# Side-chain requirements of a minibinder against a phage gateway protein

A lysine on the target's N-terminal strand stood out as a positive charge at the rim of a largely hydrophobic site. The target was a phage gateway protein from Burkholderiaceae, or possibly one domain of it, and the binder was a 63-residue miniprotein.

Target sequence: MLFLHKIGDARYGYPARKSVWDRQAGEFVHTESVWMQTSFQVNALALQDPERTDLPTASDLLNLAVYVLQSDAARQTLQSHAVGIYRVQEIRQIYFVDDRDRFEASPSFDFTLTHRRTITSRAPSVDTFEQNIYRV

Starting binder sequence: MEELIEELERRFPDKKEKIEEVKEQAREYAESSDDGLKIGSILFLLFVLFFLDKGIDETIKLV

Computed backbone of the complex, before any changes:
């Protein structure tokens, strides 16, 4: 079984700000755009069955997941949605050692996607400001 | 995202039940207000497609 976990978002760089007059609505449209990094972790669990040696191991599943993330097809598909792959980290494991007791945990790796978040708000001509957050 | 779902259906017509489960999960995340989960749904579908293409019928979950 393969698990894809979202573990966090981070903004980076300066936001780009823009104000455009909307003639139909009679108000300003304020746009703020910022680059985001969204981090994910991939974990794998595989059934350990000595009678089923044809089944993939947890490491086999993770190596395939890394292969997918590094493929041109995945990169191009993500780019068509304005998403970039920033970093694919090394697969890590914790090992069990006899006299120092090290546990072998499920293998995992982290990676980060980049994307652009746009926040749009409309400013009336009065003293009161209201900022609304929209996904665009 | 619909392109990836269509590709799954075209390539693996014998896996209809799995593809229906995958579609339900992907649409749930794509309709989320969380931008990261929306992006994760695209990647989730890519993992499903590539794993099935390699003959690996494993459960993949976006959390």
């Amino acid at each position: 079984m393969l698990f894809l976990h979202k573990i966090g978002d981070a903004r980076y760089g300066y936001p780009a700000r823009k104000s455009v007059w909307d003639r139909q609505a009679g108000e300003f449209v304020h746009t703020e755009s910022v680059w985001m990094q969204t981090s994910f972790q991939v974990n794998a669990l595989a059934l350990q069955d000595p009678e089923r040696t044809d089944l993939p191991t947890a490491s086999d599943l993770l190596n395939l997941a890394v292969y997918v993330l590094q493929s041109d097809a995945a990169r191009q598909t993500l780019q068509s949605h304005a998403v970039g792959i920033y970093r694919v980290q090394e697969i890590r494991q914790i090992y069990f050692v006899d006299d120092r007791d090290r546990f072998e945990a499920s293998p995992s790796f982290d990676f980060t996607l980049t994307h652009r978040r746009t926040i749009t708000s409309r400013a009336p001509s009065v003293d009161t400001f209201e900022q609304n957050i929209y996904r665009v | 995202m619909e392109e990836l779902i269509e590709e799954l259906e075209r390539r693996f017509p014998d896996k209809k039940e799995k593809i229906e489960e995958v579609k339900e999960q992907a649409r749930e995340y794509a309709e989320s207000s969380d931008d990261g989960l929306k992006i994760g749904s695209i990647l989730f579908l890519l993992f499903v497609l590539f794993f099935l293409d390699k003959g690996i019928d494993e459960t993949i979950k976006l959390v």

The binder laid its third helix against the target's helices and sheet, while its C-terminal strand paired with the strand bearing that lysine, Lys6. All structures and binding effects were computed, not measured. Each step applied one or more replacements to the parent sequence, meaning the best design up to that point.

## The central helix and the paired strand

The first step combined L4F, G36R, F50M and E58R. Binder Leu4 had touched target Thr77, Gly36 had grazed target Lys6, Thr38 and Phe40, Phe50 had rested on target Tyr67 and Val68, and Glu58 had hydrogen-bonded to the backbone of target Met1. With these replacements in place, predicted binding was far weaker than for the parent sequence. No reliable pose emerged. A bulky cation near target Lys6 may have been unfavorable, but its effect was not isolated.

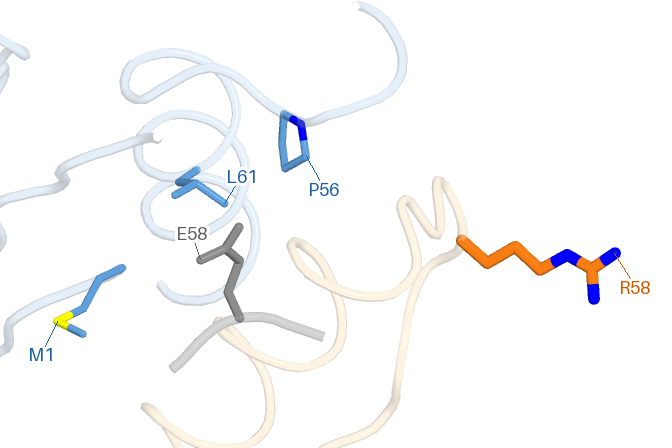
E58R, overlaid on the parent's pose, with the old side chain gray, the new one orange and target Met1, Pro56 and Leu61 blue. Only one of the repeated predictions is pictured each time, with dashes for its possible hydrogen bonds; some don't hold up in repeat predictions, and the text doesn't count them.

L43I altered a binder leucine lying against target Leu4, Leu69 and Phe111. The replacement was predicted to be beneficial for binding and was carried forward. Ile43 kept those partners and also reached target Leu78 and Leu113, suggesting that branching nearer the backbone suited this hydrophobic pocket without any added volume.

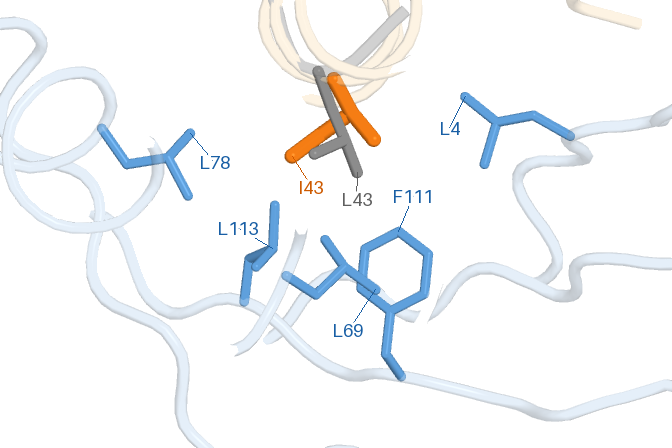
L43I among target Leu4, Leu69, Leu78, Phe111 and Leu113.

In the binder's strand, L62K replaced a leucine that leaned on target Leu4. Modelled binding deteriorated, and the parent sequence was kept. Lys62 scarcely reached target Leu4, and binder Phe47 lost contact with it too. A charged side chain probably made a poorer cover for this nonpolar patch.

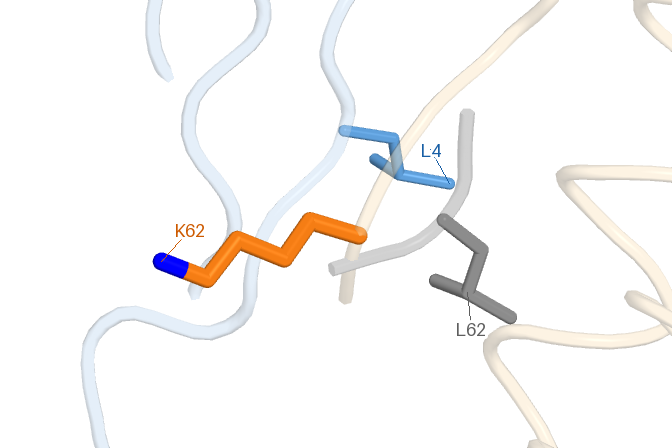
L62K beside target Leu4.

F44Y and E58D came together. Binder Phe44 had only brushed target Leu4, whereas Glu58 had touched target Leu61 and bonded to the Met1 backbone. The computed result was parity with the parent sequence, which was retained. Tyr44 and Asp58 reproduced those contacts, consistent with tolerance for an added hydroxyl and a shorter acid.

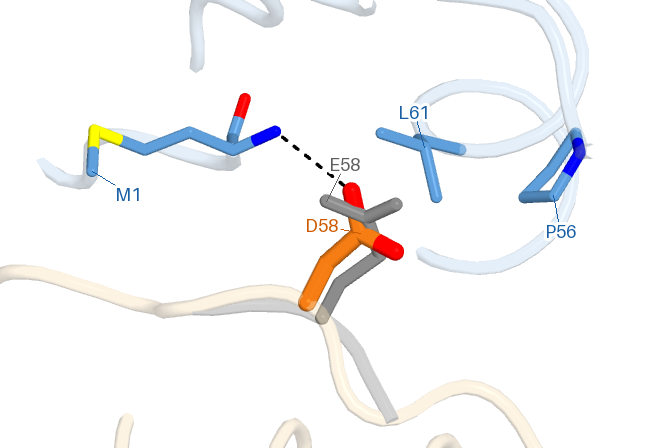
E58D near target Met1, Pro56 and Leu61.

The next step introduced D34P, D35E, I39T and V63R. Binder Asp34 had formed a salt bridge with target Lys6, Asp35 had skirted target His115 and Arg117, Ile39 had contacted target Val83 and His115, and Val63 had lain against target His5. With this set in place, predicted binding was much weaker, and the variant could not be placed with confidence. Losing the salt bridge or making position 39 more polar could each have contributed.

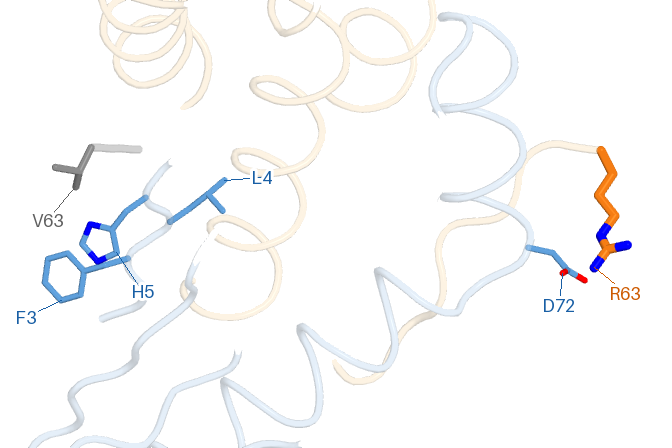
V63R, overlaid on the parent's pose, with target Phe3, Leu4, His5 and Asp72.

## The target's helical face

I42T, F47M, F50V and I56Y were made jointly. Binder Ile42 had touched target His81, and Phe47 had spanned target Leu2, Leu4, Val42, Ala65, Val68 and Leu69. Binder Phe50 had met target Val68, Ser71 and Ala73, while Ile56 made only glancing contacts. The combination was predicted to be detrimental and was discarded. Tyr56 settled against target Pro56, Leu61 and Leu64, but Thr42 lost target His81, Val50 shifted toward target Leu64, and Met47 reached only the target's helix. The peripheral gains apparently could not offset thinner packing in the core.

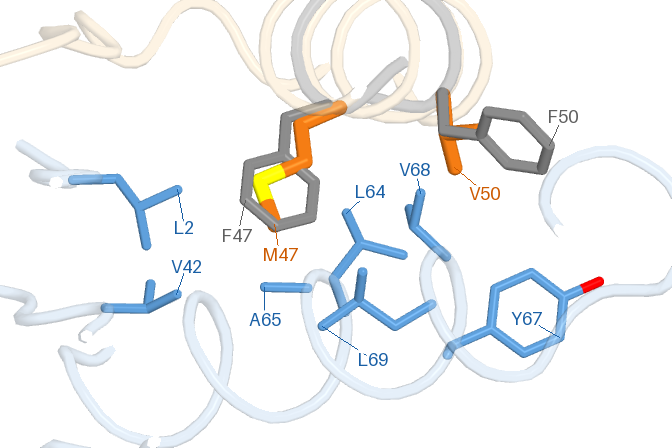
F47M and F50V with target Leu2, Val42, Leu64, Ala65, Tyr67, Val68 and Leu69.

K54L removed the charge from a binder residue resting on target Leu64. Modelled binding remained comparable, and the lysine stayed. Leu54 hardly touched target Leu64, although binder Ile56 took up that contact, so small losses and gains may have cancelled.

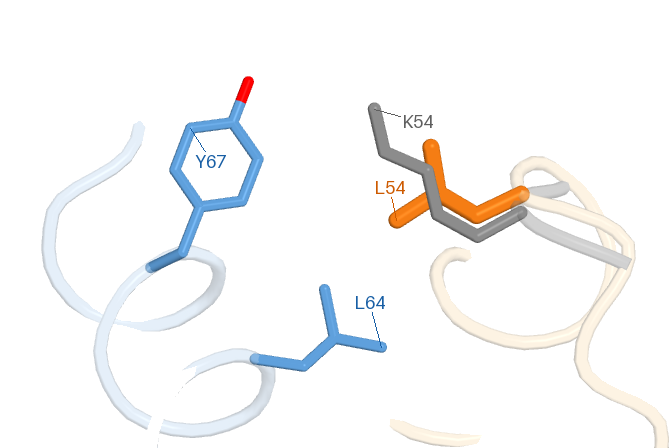
K54L beside target Leu64 and Tyr67.

M1W, L4F, F47L and I60Y changed the deeply seated binder Phe47 along with Met1, Leu4 and Ile60, which lay by target His81, Thr77 and Leu2, respectively. The computed result was a large loss relative to the parent sequence. Phe4 and Tyr60 kept their partners and Trp1 found no steady one, while Leu47 held only target Ala65 and Val68. Like methionine, leucine seemed unable to bridge the target's helix and sheet, though the other replacements may have shared the cost.

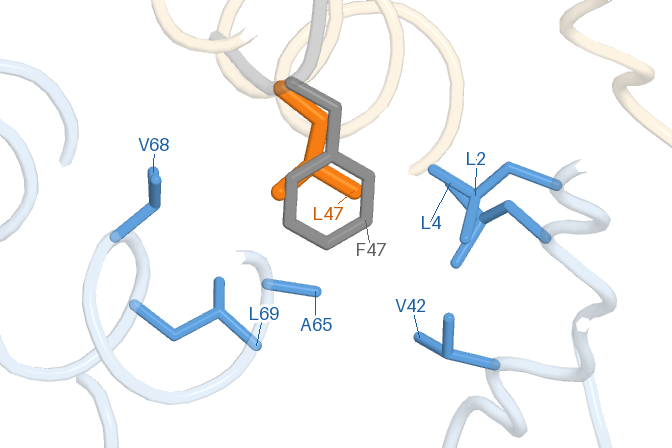
F47L among target Leu2, Leu4, Val42, Ala65, Val68 and Leu69.

L4K, I39N, I43Y and F51V followed. Binder Leu4 had met target Thr77, Ile39 had met target Val83 and His115, Ile43 had occupied the pocket at target Phe111, and Phe51 had covered target Leu2, Leu61, Leu64 and Ala65. With these replacements, predicted binding was far weaker, and no dependable complex was obtained. Tyrosine may have overfilled the pocket while the other changes stripped away nonpolar surface.

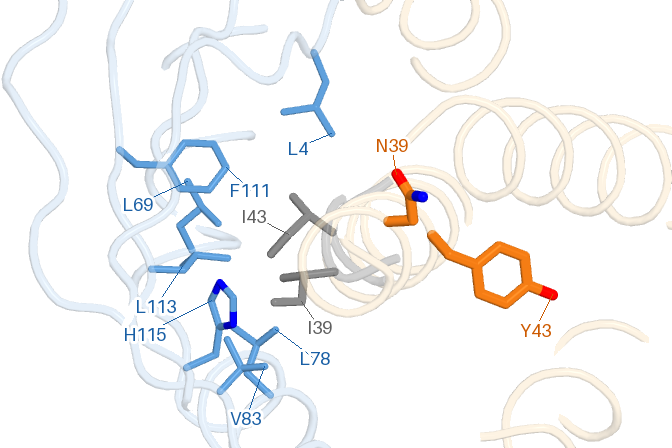
I43Y and I39N, overlaid on the parent's pose, with target residues including Leu69, Val83, Phe111 and His115.

## The rim around target Lys6

Y29K and V63Q were paired. Binder Tyr29 had no persistent target contact, whereas Val63 touched target His5 and shared a backbone hydrogen bond with target Leu4. The pair was predicted to be beneficial and entered the parent sequence. Gln63 added a hydrogen bond to target His5 and a backbone bond to target Lys6, while Lys29 stayed off the interface. Better strand pairing was a plausible cause, but neither replacement was tested alone, and the added bonds did not persist in later models.

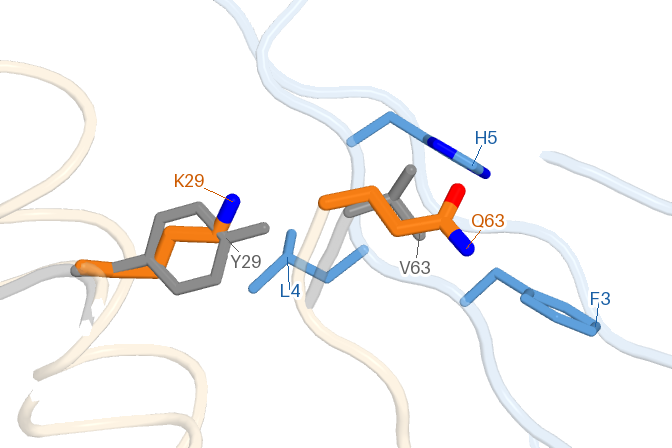
V63Q and Y29K, shown with target Phe3, Leu4 and His5.

The following step brought V22I, E24K, L37Q and F50M. Binder Val22 and Glu24 had no steady target partners, Leu37 had lain against target Lys6, and Phe50 against target Tyr67 and Val68. Modelled binding improved, and all four were carried forward. Gln37 stayed on target Lys6 and Met50 on target Val68, while binder Phe51, Lys54 and Ile56 gained contacts with target Val68, Tyr67 and Leu64, respectively. A polar neighbor for the lysine and a flexible methionine may both have helped. F50M had also appeared in the first step, showing how little a grouped result says about each member.

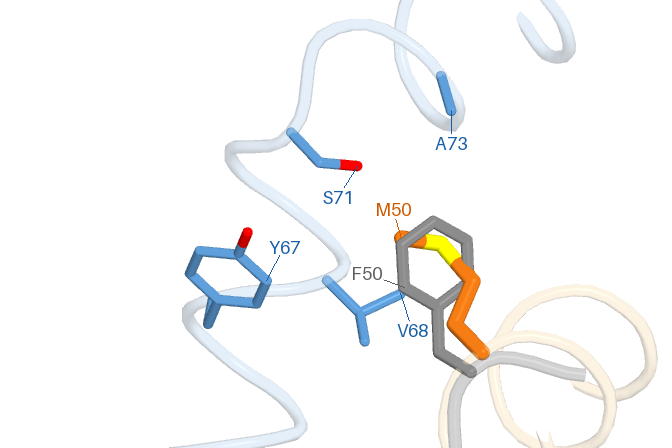
F50M near target Tyr67, Val68, Ser71 and Ala73.

Q37D placed an acid where the binder's glutamine touched target Lys6. The predicted result was parity with the parent sequence, so Gln37 remained. Asp37 formed a salt bridge with the lysine, which perhaps added little because binder Asp34 already paired with that charge.

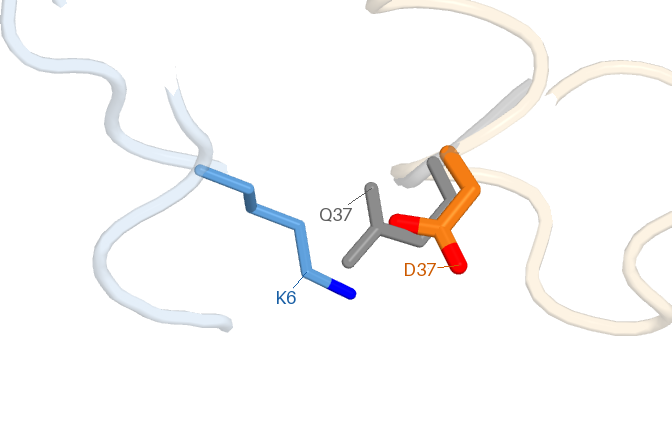
Q37D beside target Lys6.

D34S and Q37R altered both of these binder neighbors of target Lys6, the salt-bridging aspartate and the glutamine. With both in place, predicted binding was weaker, and neither was kept. Ser34 hydrogen-bonded to the lysine, and Arg37 brought a positive charge close to it. Exchanging attraction for repulsion probably outweighed any relief from removing an acid near target Asp9.

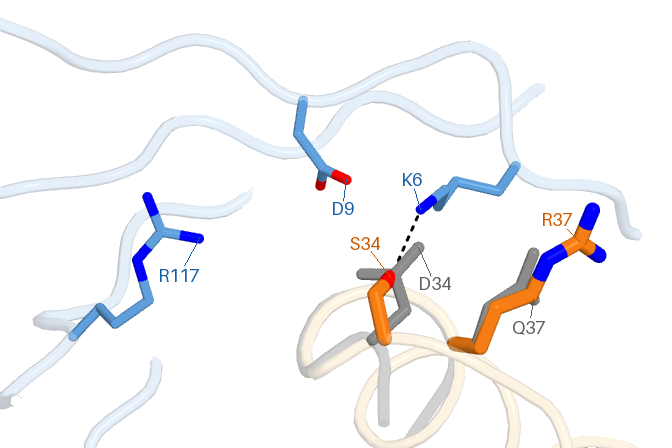
D34S and Q37R with target Lys6, Asp9 and Arg117.

## The hydrophobic core and its flanks

M1K and K54V affected opposite flanks, where binder Met1 had grazed target His81 and Lys54 had lain along target Leu64 and Tyr67. The pair was predicted to be strongly detrimental, leaving no trustworthy pose from which to read a cause. Since leucine had earlier been tolerated at position 54, valine's short reach and low helix propensity were likelier problems than the lost charge, although M1K could not be excluded.

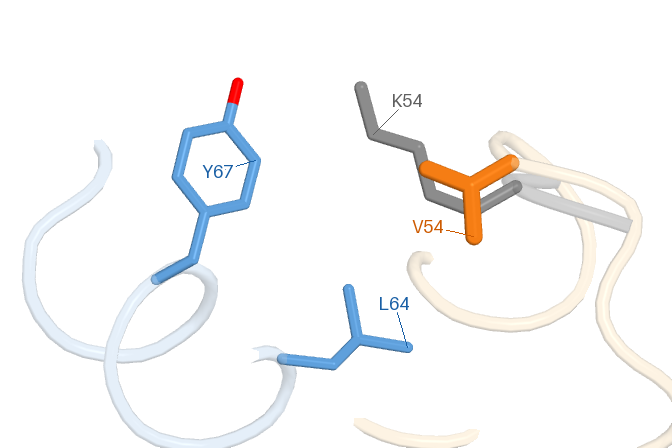
K54V beside target Leu64 and Tyr67.

M1W and I42M centered on target His81, which binder Met1 brushed and Ile42 contacted. Modelled binding deteriorated sharply. Trp1 remained marginal and Met42 added target Leu78, but binder Ile43 lost target Leu69 and Phe47 lost target Leu2. The core may have been disturbed, though these modest shifts did not fully explain so large a loss.

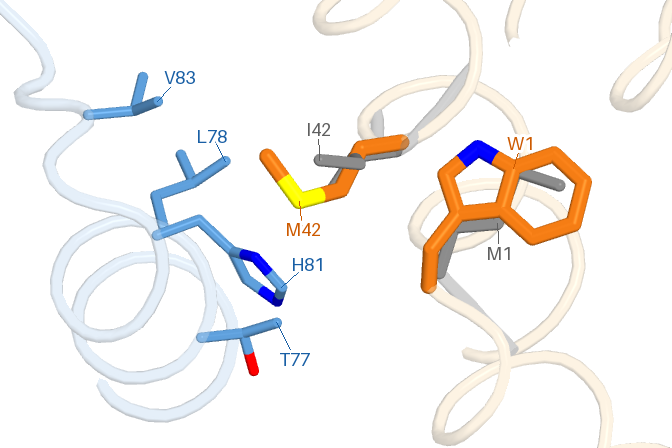
I42M and M1W with target Thr77, Leu78, His81 and Val83.

F47V, F51L, I56V and E58Q changed both binder phenylalanines that reached target Leu2, together with Ile56 on target Leu64 and Glu58 on target Met1 and Leu61. The computed result was a large loss. Val47 kept only helical partners, Leu51 held only target Leu64, and Val56 almost lost contact, although Gln58 preserved the bond to the target backbone. New hydrogen bonds from the binder's first helix apparently could not replace the aromatic packing.

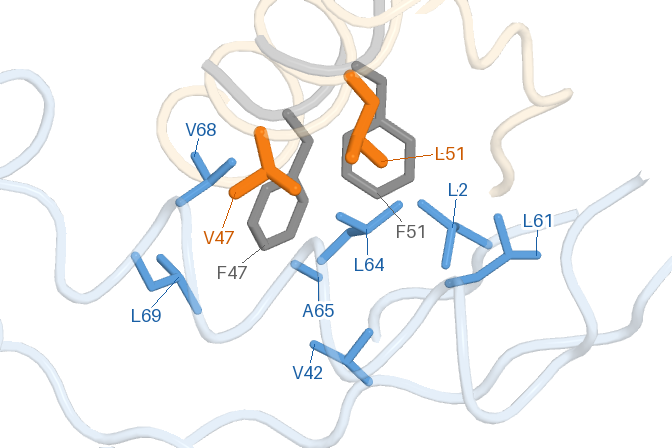
F47V and F51L with target Leu2, Val42, Leu61, Leu64, Ala65, Val68 and Leu69.

Another step combined I42L, L46I, M50Y and Q63I. Binder Ile42 had touched target His81, Leu46 target Ala74, Thr77 and Leu78, Met50 target Val68, and Gln63 target Phe3 and Leu4. With these in place, predicted binding was far weaker, and the binder's position was uncertain. No cause could be assigned, though even exchanges between leucine and isoleucine can upset a close fit.

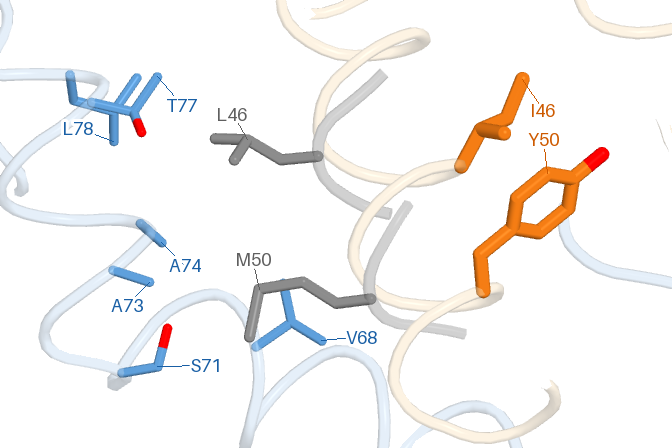
L46I and M50Y, overlaid on the parent's pose, with target residues including Val68, Ala74, Thr77 and Leu78.

I43N, E58V, K61D and Q63F changed the binder's pocket isoleucine and residues running along target Met1 to Leu4. They were predicted to be highly detrimental, and no reliable arrangement was found. Burying a polar amide among the target's leucines and Phe111 was a likely penalty, possibly compounded by weaker strand pairing with Asp61.

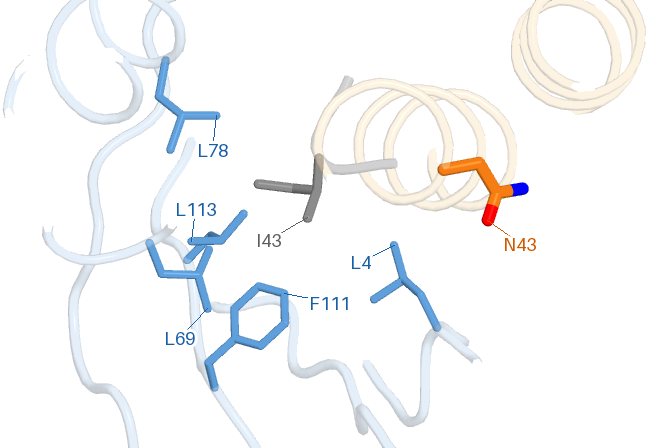
I43N, overlaid on the parent's pose, with target Leu4, Leu69, Leu78, Phe111 and Leu113.

## The interface as a whole

The best design arose at the eleventh step and carried V22I, E24K, Y29K, L37Q, L43I, F50M and V63Q. It was predicted to bind far better than the starting design, and its interface was modelled with confidence.

Final binder sequence: MEELIEELERRFPDKKEKIEEIKKQAREKAESSDDGQKIGSIIFLLFVLMFLDKGIDETIKLQ

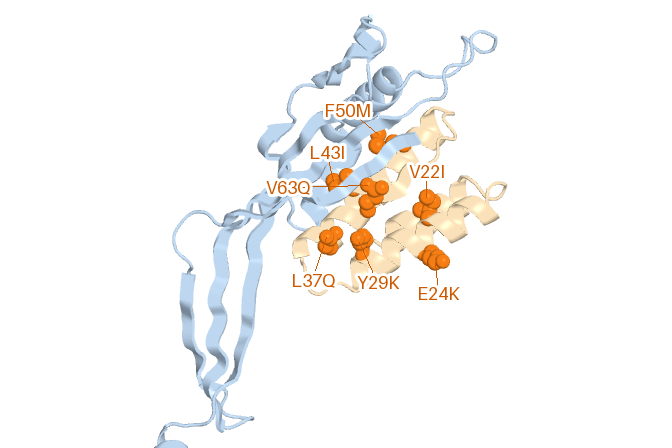
The final complex, with the target pale blue, the binder pale orange and side chains that differ from the start as orange spheres.

The predictions favored a binder helix with closely fitted hydrophobic residues: isoleucine at 43, the only gain traced to a single replacement, and phenylalanines at 47 and 51 to span the target's helix and sheet, flanked by Ile39, Ile42, Leu46 and Met50. They also favored backbone pairing through binder residues 59 to 63, with leucine at 62 and, less certainly, glutamine at 63. Target Lys6 was best accommodated by binder Asp34 with glutamine or aspartate at 37, while position 54 accepted lysine or leucine and position 58 either acid.

The predictions disfavored lysine at binder position 62. On the weaker evidence of grouped replacements, they also argued against positive charge beside target Lys6, smaller side chains at 47 and 51, polar residues at 39 and 43, and valine at 54.